# A helical minibinder against a Planctomycetota BON domain protein

A glutamine on one of the target's helices stood at the centre of this site, with side chains from two binder helices gathered around it. The target was a BON domain protein from Planctomycetota, possibly a single domain of it, and the binder was a 92-residue miniprotein. Nobody measured binding: every structure and outcome here came from a prediction model.

Target sequence: MSLRPVSSGRRLTFPHMSSTTRELERLIHERITSRLGRRIRNLAVAVDRGVIHLAGQCSTYYSKQLAQHVVLGVVEDEVIDNEIEVSVPRTSSNPNY

Starting binder: SREMEREVERLMEQGEDILEALRELARRTSPEGRRRIERFAEYARAYMEELRRNIEASRDPERRREYLELLEDVVRRLERRARRLRRRLAAA

Predicted complex (target, then binder):
Amino acid sequence: MSLRPVSSGRRLTFPHMSSTTRELERLIHERITSRLGRRIRNLAVAVDRGVIHLAGQCSTYYSKQLAQHVVLGVVEDEVIDNEIEVSVPRTSSNPNY
Amino acid sequence: SREMEREVERLMEQGEDILEALRELARRTSPEGRRRIERFAEYARAYMEELRRNIEASRDPERRREYLELLEDVVRRLERRARRLRRRLAAA
Repeated sequence: MSLRPVSSGRRLTFPHMSSTTRELERLIHERITSRLGRRIRNLAVAVDRGVIHLAGQCSTYYSKQLAQHVVLGVVEDEVIDNEIEVSVPRTSSNPNY
Repeated sequence: SREMEREVERLMEQGEDILEALRELARRTSPEGRRRIERFAEYARAYMEELRRNIEASRDPERRREYLELLEDVVRRLERRARRLRRRLAAA
């Protein structure tokens, strides 16, 4: 079992650490980073009670949607709570969809 | 374009048909399996609706095509999911 908990600034529960959940979180994070790289900043992935939670920041709605789409390719029959925030870069006048 | 709008409507209808098939197949699984698949089906329907709305909101033809590709891909994934479940139930 892995003993590398996330930082204290994240929601963290250790009743009996689940290595399967942490491995899934790591896999999802790797797949999103591989596909989107720096387009998602501060990417965080948490799996909690059968729901996959995504957080971070990006500059387009497409990047937010693509991150979610990548997760659908990794898991089967799971619900995704996509909390990635879309914000306009300072050099753009409007959010791009 | 009118062609893209027709294609989006076709994909949405195809996706909804597949989700209904998934719900029908789920009724032949355990109560837990049924609840899981039904929750997923409602989520997937909402996801496809979000893709459609984003296509409609985008003014850039290249971005519209990118969203359309995601919609096509999710419909293909749903088809494969339904086929896998159907095969599993037939083998039982």

The binder's second and third helices covered that glutamine, Gln65, and reached the target's Tyr62 and Tyr97 at one end and its acidic loop, Glu76 to Glu78, at the other. Each trial substituted binder residues in the baseline, the best design up to that point.

## The tyrosine cluster and the acidic loop

Trial 1, with phenylalanine in place of Tyr67 and tyrosine in place of Arg77, was predicted to be helpful. Both lay on the third helix. Phe67 gave up a hydrogen bond to the backbone of target Tyr62, but added Tyr61 to its packing against Tyr62, Gln65 and Tyr97, aromatic surroundings that suit a nonpolar ring. Tyr77 hydrogen-bonded to the target backbone at Val75 and Asp77, whereas the arginine had reached His69. Either could have supplied the gain, and both entered the baseline.

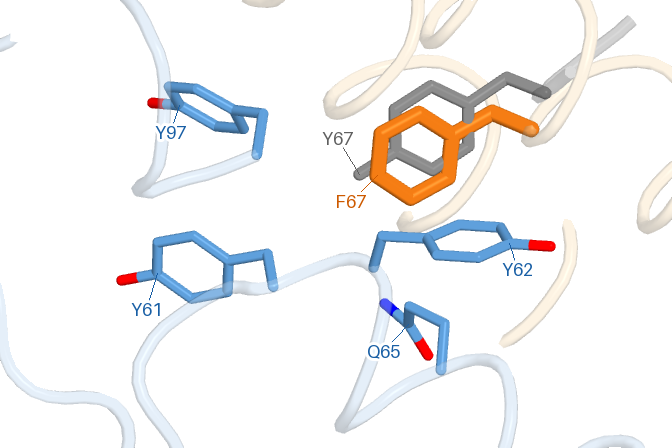
Phenylalanine in place of Tyr67 beside target Tyr61, Tyr62, Gln65 and Tyr97, with the old side chain gray, the new one orange and target residues blue. Each close-up shows one of several predicted models, with close polar atoms joined by dashes; a bond that most other predictions lack is treated as absent in the text.

Trial 2 put glutamine in place of Asn54, alanine in place of Val74 and phenylalanine in place of Arg81, and was predicted to be very harmful. The model found no reliable placement for the binder. Asn54, on the second helix, had hydrogen-bonded to target Gln65, while on the third Val74 had grazed Leu72 and Arg81 had formed salt bridges with Glu76 and Asp77.

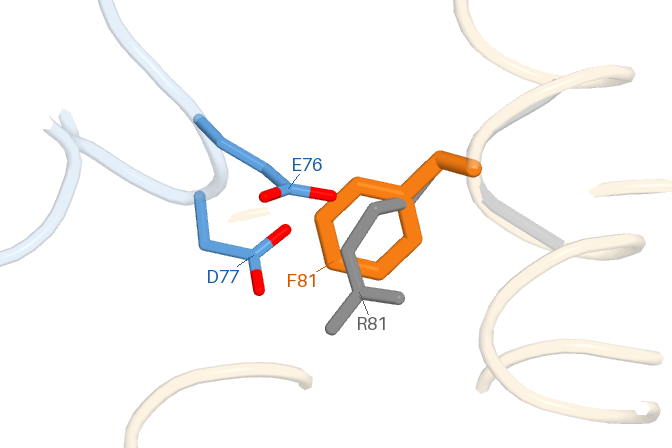
Phenylalanine in place of Arg81 near target Glu76 and Asp77, overlaid on the earlier pose.

In trial 3, alanine in place of Glu50, proline in place of Asn54 and lysine in place of Arg63 were predicted to be severely harmful. The first two removed hydrogen bonds from the second helix to target Gln65, and proline may also have strained that helix. On the third helix, Lys63 only brushed target Tyr97, whereas arginine had bonded to its backbone and lain against both it and Tyr62.

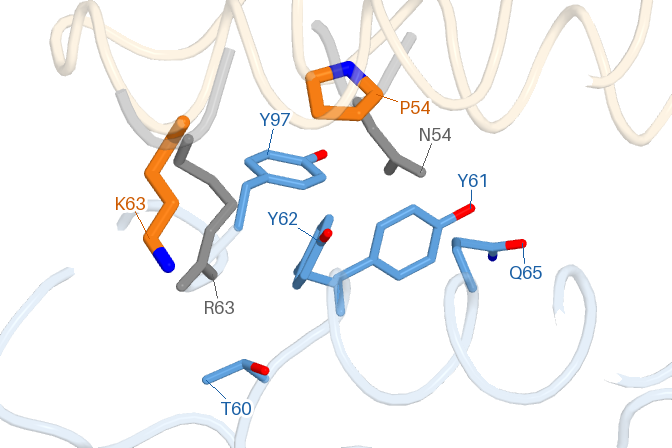
Proline in place of Asn54 and lysine in place of Arg63, with target Tyr61, Tyr62, Gln65 and Tyr97.

Methionine in place of Arg36 and lysine in place of Phe40, on the second helix, were predicted to be very harmful in trial 4. Met36 lost a salt bridge to target Glu78. Lys40 kept the ring's contact with Asp77 and added backbone hydrogen bonds at Glu76 and Glu78, so extra polar contacts with the loop were apparently not enough.

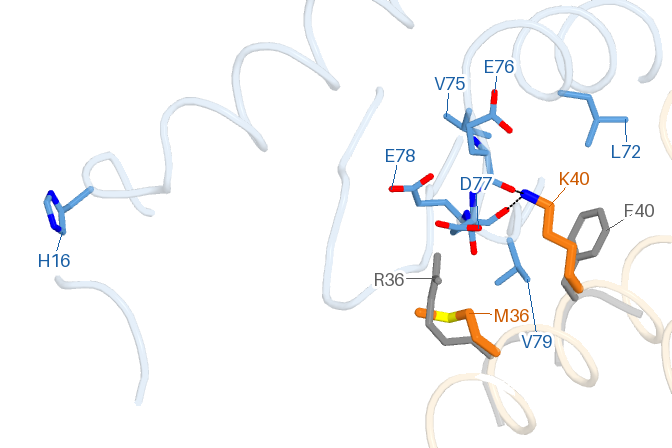
Lysine in place of Phe40 and methionine in place of Arg36, near target Glu76, Asp77, Glu78 and Val79.

## The strand edge and the central helix

Trial 5 combined asparagine in place of Tyr43, isoleucine in place of Leu51 and tyrosine in place of Phe67, and was predicted to be strongly harmful. On the second helix, the short Asn43 retained target Val79 but lost Gln68 and Ile80, and Ile51 largely withdrew from Gln65. Tyr67 regained its backbone bond but lost Tyr61 and Tyr97. Thinner packing plausibly explained the decline.

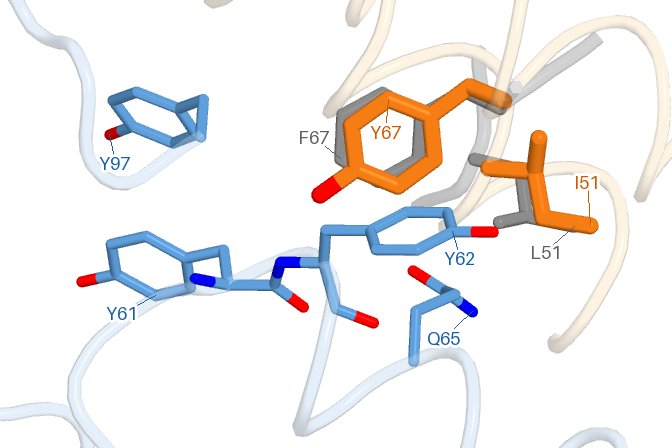
Tyrosine in place of Phe67 and isoleucine in place of Leu51, with target Tyr61, Tyr62, Gln65 and Tyr97.

Lysine in place of Tyr43, alanine in place of Val74 and histidine in place of Tyr77 were predicted to be helpful in trial 6. Lys43 also let go of target Gln68 and Ile80, but it lay along Val79 and formed a salt bridge with Asp81, suiting a strand that offers both a nonpolar surface and a charge. His77 packed against target Leu72 and Glu76 and bonded to their backbones, replacing the tyrosine's bonds. Ala74 still only skimmed Leu72. All three joined the baseline, their separate contributions unknown.

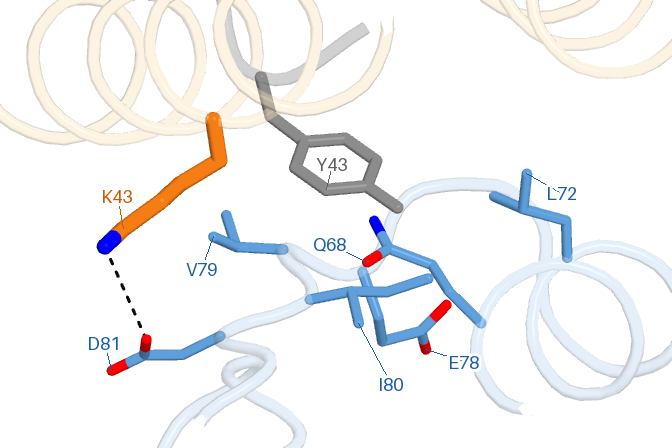
Lysine in place of Tyr43, with target Gln68, Val79, Ile80 and Asp81.

For trial 7, leucine in place of Phe67 and serine in place of Ala74 were predicted to be very harmful. No dependable complex emerged. Leucine may have been a poor substitute for a flat ring among the target's tyrosines, although serine, which favors helices less than alanine, could have contributed.

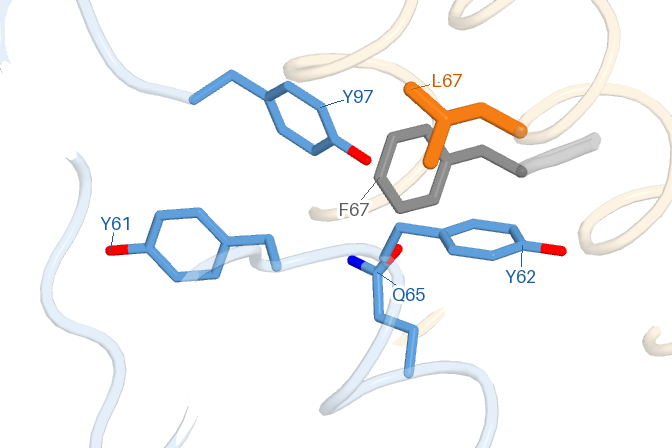
Leucine in place of Phe67, with target Tyr61, Tyr62, Gln65 and Tyr97.

Trial 8 introduced aspartate in place of Phe40 and leucine in place of Ala74, a pair predicted to be severely harmful. Asp40 kept target Val79 but lost Asp77, and its negative charge was probably unwelcome beside the acidic loop. The larger Leu74 gained no real hold on Leu72.

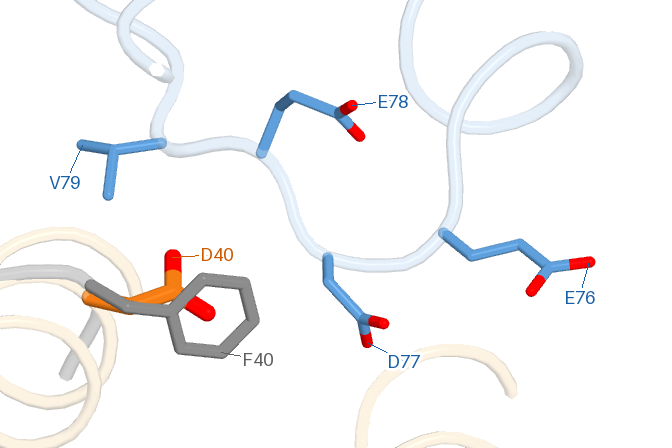
Aspartate in place of Phe40, near target Glu76, Asp77, Glu78 and Val79.

Asparagine in place of Arg59 and tyrosine in place of Phe67 were predicted to be harmless in trial 9, and the baseline stood. Position 59, in a binder loop, hardly met the target with either residue. Tyr67 kept all the phenylalanine's packing and bonded to the backbones of target Tyr62 and Tyr97. Either ring therefore seemed acceptable, making this substitution an unlikely sole cause of the loss in trial 5.

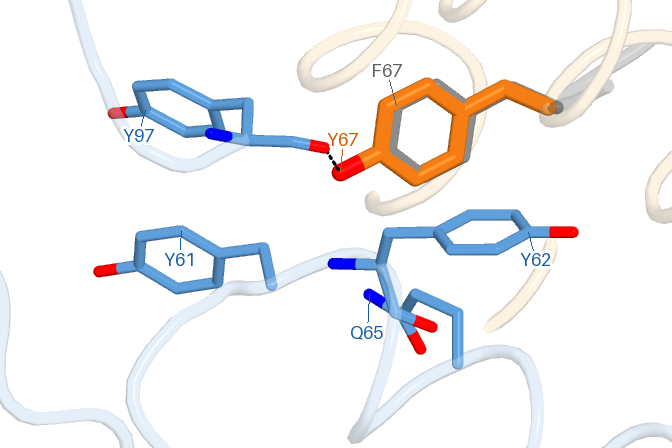
Tyrosine in place of Phe67, among target Tyr61, Tyr62, Gln65 and Tyr97.

Trial 10, with valine in place of Asn54 and lysine in place of His77, was predicted to be very harmful. The binder's position became uncertain. Valine could not reproduce the side-chain hydrogen bond to target Gln65, and flexible lysine may have fitted less well than histidine against Leu72 and Glu76.

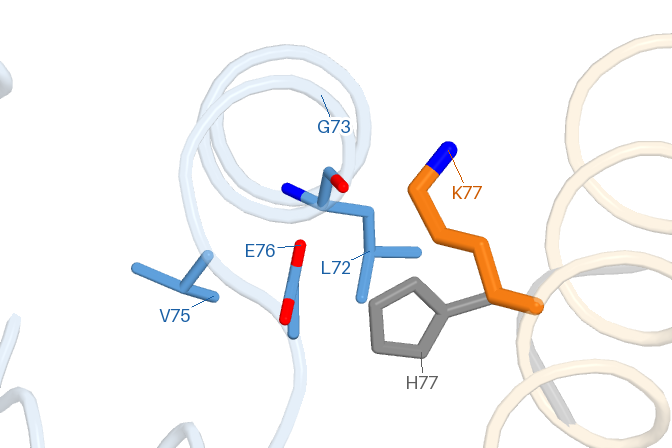
Lysine in place of His77 near target Leu72 and Glu76, overlaid on the earlier pose.

In trial 11, tryptophan in place of Glu66, aspartate in place of Leu70 and lysine in place of Arg84 were predicted to be strongly harmful. With these third-helix changes, the binder docked differently. Trp66 spread from target Tyr62 to Gln65, Leu66 and His69, all previously covered by Leu70. Asp70 kept only His69 of these and paired with target Arg35, while Lys84 lost the salt bridges to Glu76 and Asp77. Putting a charge on a largely nonpolar patch may have driven the shift.

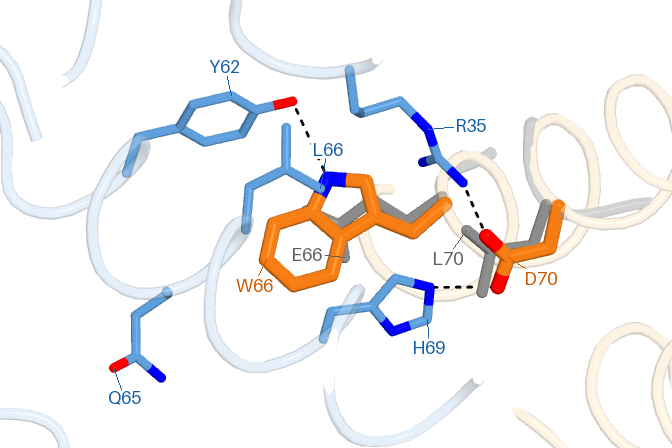
Aspartate in place of Leu70 and tryptophan in place of Glu66 near target Arg35, Tyr62, Leu66 and His69, with the old binder overlaid on the new pose.

## Around the target's Gln65 and Tyr97

Trial 12 brought methionine in place of Ala57, isoleucine in place of Arg63 and tyrosine in place of Arg81, and was predicted to be harmless. Met57, on the second helix, lost its packing against target Tyr97. Ile63 still touched that tyrosine but lost Tyr62 and the backbone bond, and Tyr81 rested on Asp77 without a salt bridge. Both arginines seemed dispensable here, but with no gain the baseline was retained.

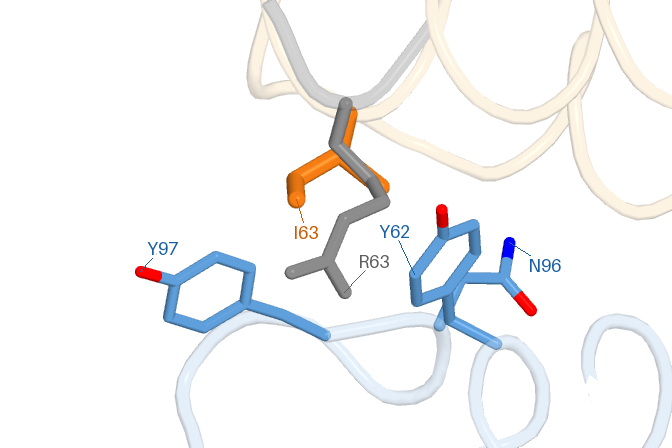
Isoleucine in place of Arg63, with target Tyr62, Asn96 and Tyr97.

Isoleucine in place of Lys43 and aspartate in place of Asn54 were predicted to be harmful in trial 13. Asp54 preserved the bond to target Gln65 and gained Tyr97 and a salt bridge with Arg90. Ile43, however, lost the bridge to Asp81, and the binder's Phe40 came away from Asp77 and Val79. Those losses may have outweighed the gains.

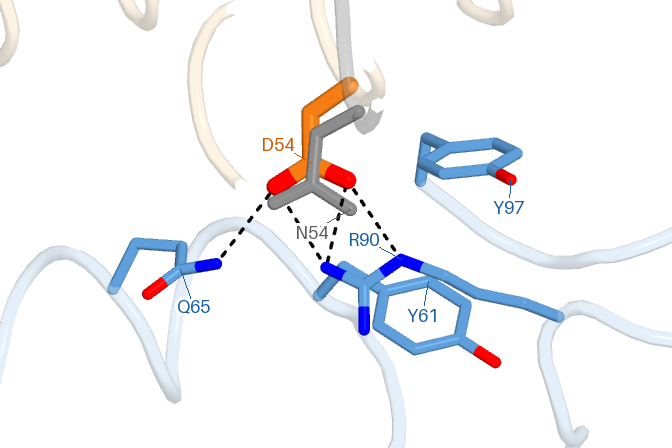
Aspartate in place of Asn54, with target Gln65, Arg90 and Tyr97.

Trial 14 paired tyrosine in place of Glu50 with isoleucine in place of Arg63 and was predicted to be very harmful. The model could not settle on an arrangement. Since Ile63 had been tolerated in trial 12, suspicion fell on the bulky ring replacing a hydrogen-bond partner of target Gln65.

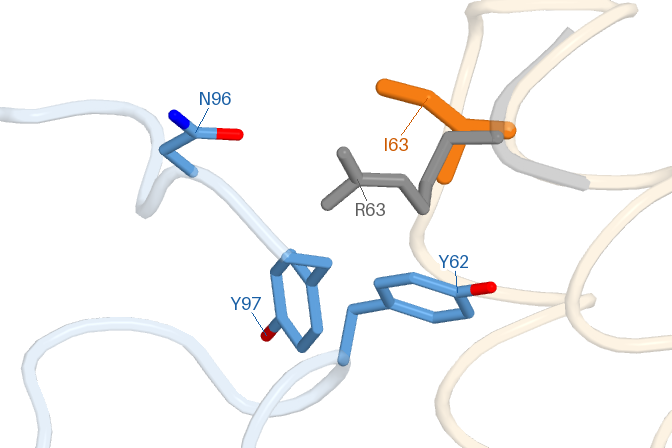
Isoleucine in place of Arg63 near target Tyr62 and Tyr97, overlaid on the earlier pose.

Phenylalanine in place of Leu51, valine in place of Ala57 and isoleucine in place of Arg63 were predicted to be severely harmful in trial 15. No trustworthy docking remained. Leu51 had packed against target Gln65 and Ala57 against Tyr97, so crowding at either spot was a possible cause.

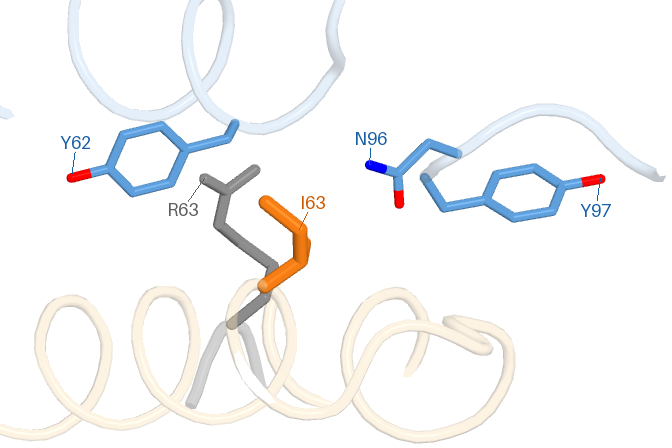
Isoleucine in place of Arg63, beside target Tyr62, Asn96 and Tyr97.

In trial 16, aspartate in place of Glu50 and phenylalanine in place of Arg63 were predicted to be very harmful. The interface was again unresolved. Aspartate kept the charge but may have been too short to reach target Gln65, while phenylalanine could not make the arginine's bond to Tyr97.

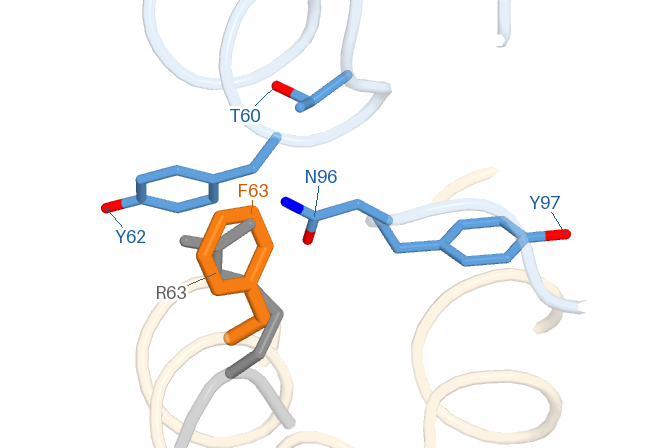
Phenylalanine in place of Arg63 near target Tyr62 and Tyr97, overlaid on the earlier pose.

## The middle of the interface and its rim

Trial 17, with leucine in place of Tyr47, tyrosine in place of Glu66 and histidine in place of Arg81, was predicted to be strongly harmful. It gave no credible pose. Glu66 had touched only target Tyr62 and Arg81 only Asp77, but Tyr47, on the second helix, had spanned Gln65, Gln68 and Leu72 and bonded to the Gln65 backbone. Its loss seemed the likeliest cause.

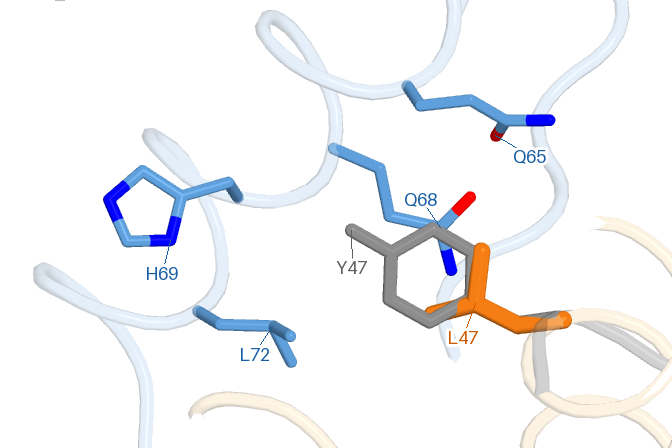
Leucine in place of Tyr47 near target Gln65, Gln68 and Leu72, overlaid on the earlier pose.

Alanine in place of both Ser58 and Glu66 was predicted to be harmless in trial 18 and was not carried forward. Ala58, in the binder's loop, made fuller contact with target Tyr97. Ala66 still packed against Tyr62, suggesting that the acid group added little.

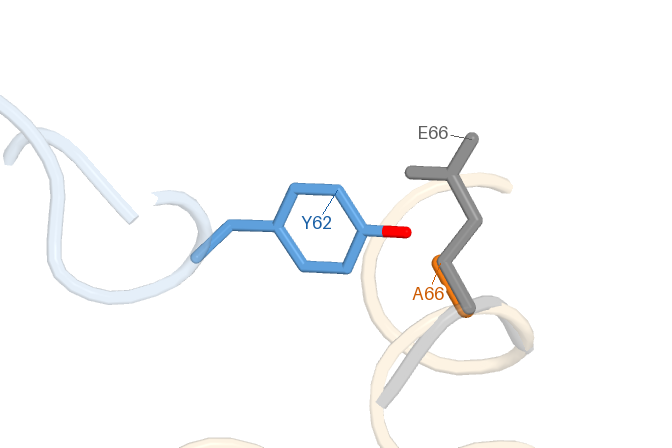
Alanine in place of Glu66, beside target Tyr62.

Trial 19 placed glutamine in place of Glu66 and phenylalanine in place of Arg81, and was predicted to be harmless, leaving the baseline unchanged. Gln66 stayed on target Tyr62, and Phe81 stayed on Asp77 without the salt bridge. With Ala74 also tolerated, this pointed to Gln54 as the trouble in trial 2, although the baselines differed.

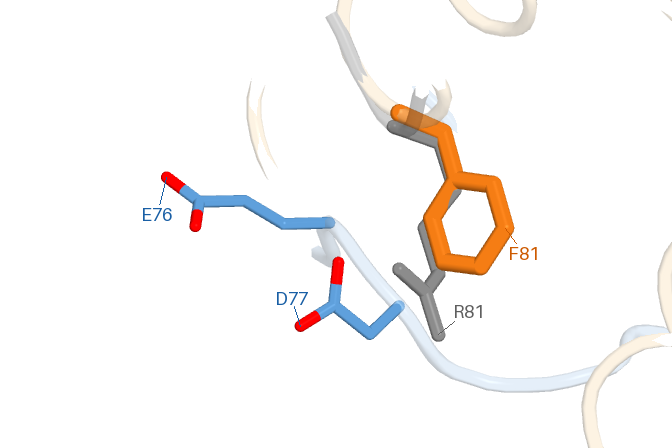
Phenylalanine in place of Arg81, with target Glu76 and Asp77.

## What the target favored

The best design came from trial 6 and differed from the start at Lys43, Phe67, Ala74 and His77. It was predicted to be far better than the starting binder, with a confidently modelled interface.

Final binder: SREMEREVERLMEQGEDILEALRELARRTSPEGRRRIERFAEKARAYMEELRRNIEASRDPERRREFLELLEDAVRHLERRARRLRRRLAAA

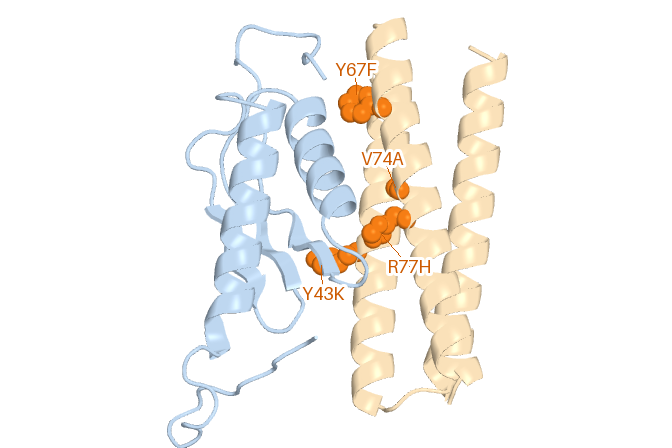
The final complex, with the target pale blue, the binder pale orange and side chains that differ from the start as orange spheres.

Because substitutions came in groups, preferences at single positions remained inferences. The predictions favored enclosing target Gln65 with the binder's Tyr47, Leu51 and Leu70 and the hydrogen-bonding Glu50 and Asn54; every variant that altered one of these fared worse. They also favored an aromatic ring at binder position 67 among the target's tyrosines. Toward the acidic loop and strand, the preferred binder had Phe40 on Asp77 and Val79, Lys43 paired with Asp81, His77 against the loop backbone and Arg84 bridging Glu76 and Asp77.

Binder positions 58, 59, 63, 66 and 81 accepted some changes without predicted gain. The modelling argued against a charge at position 40 or 70, leucine at 47 or 67, and any reshaping of the side chains around the target's Gln65 at positions 50, 51 and 54.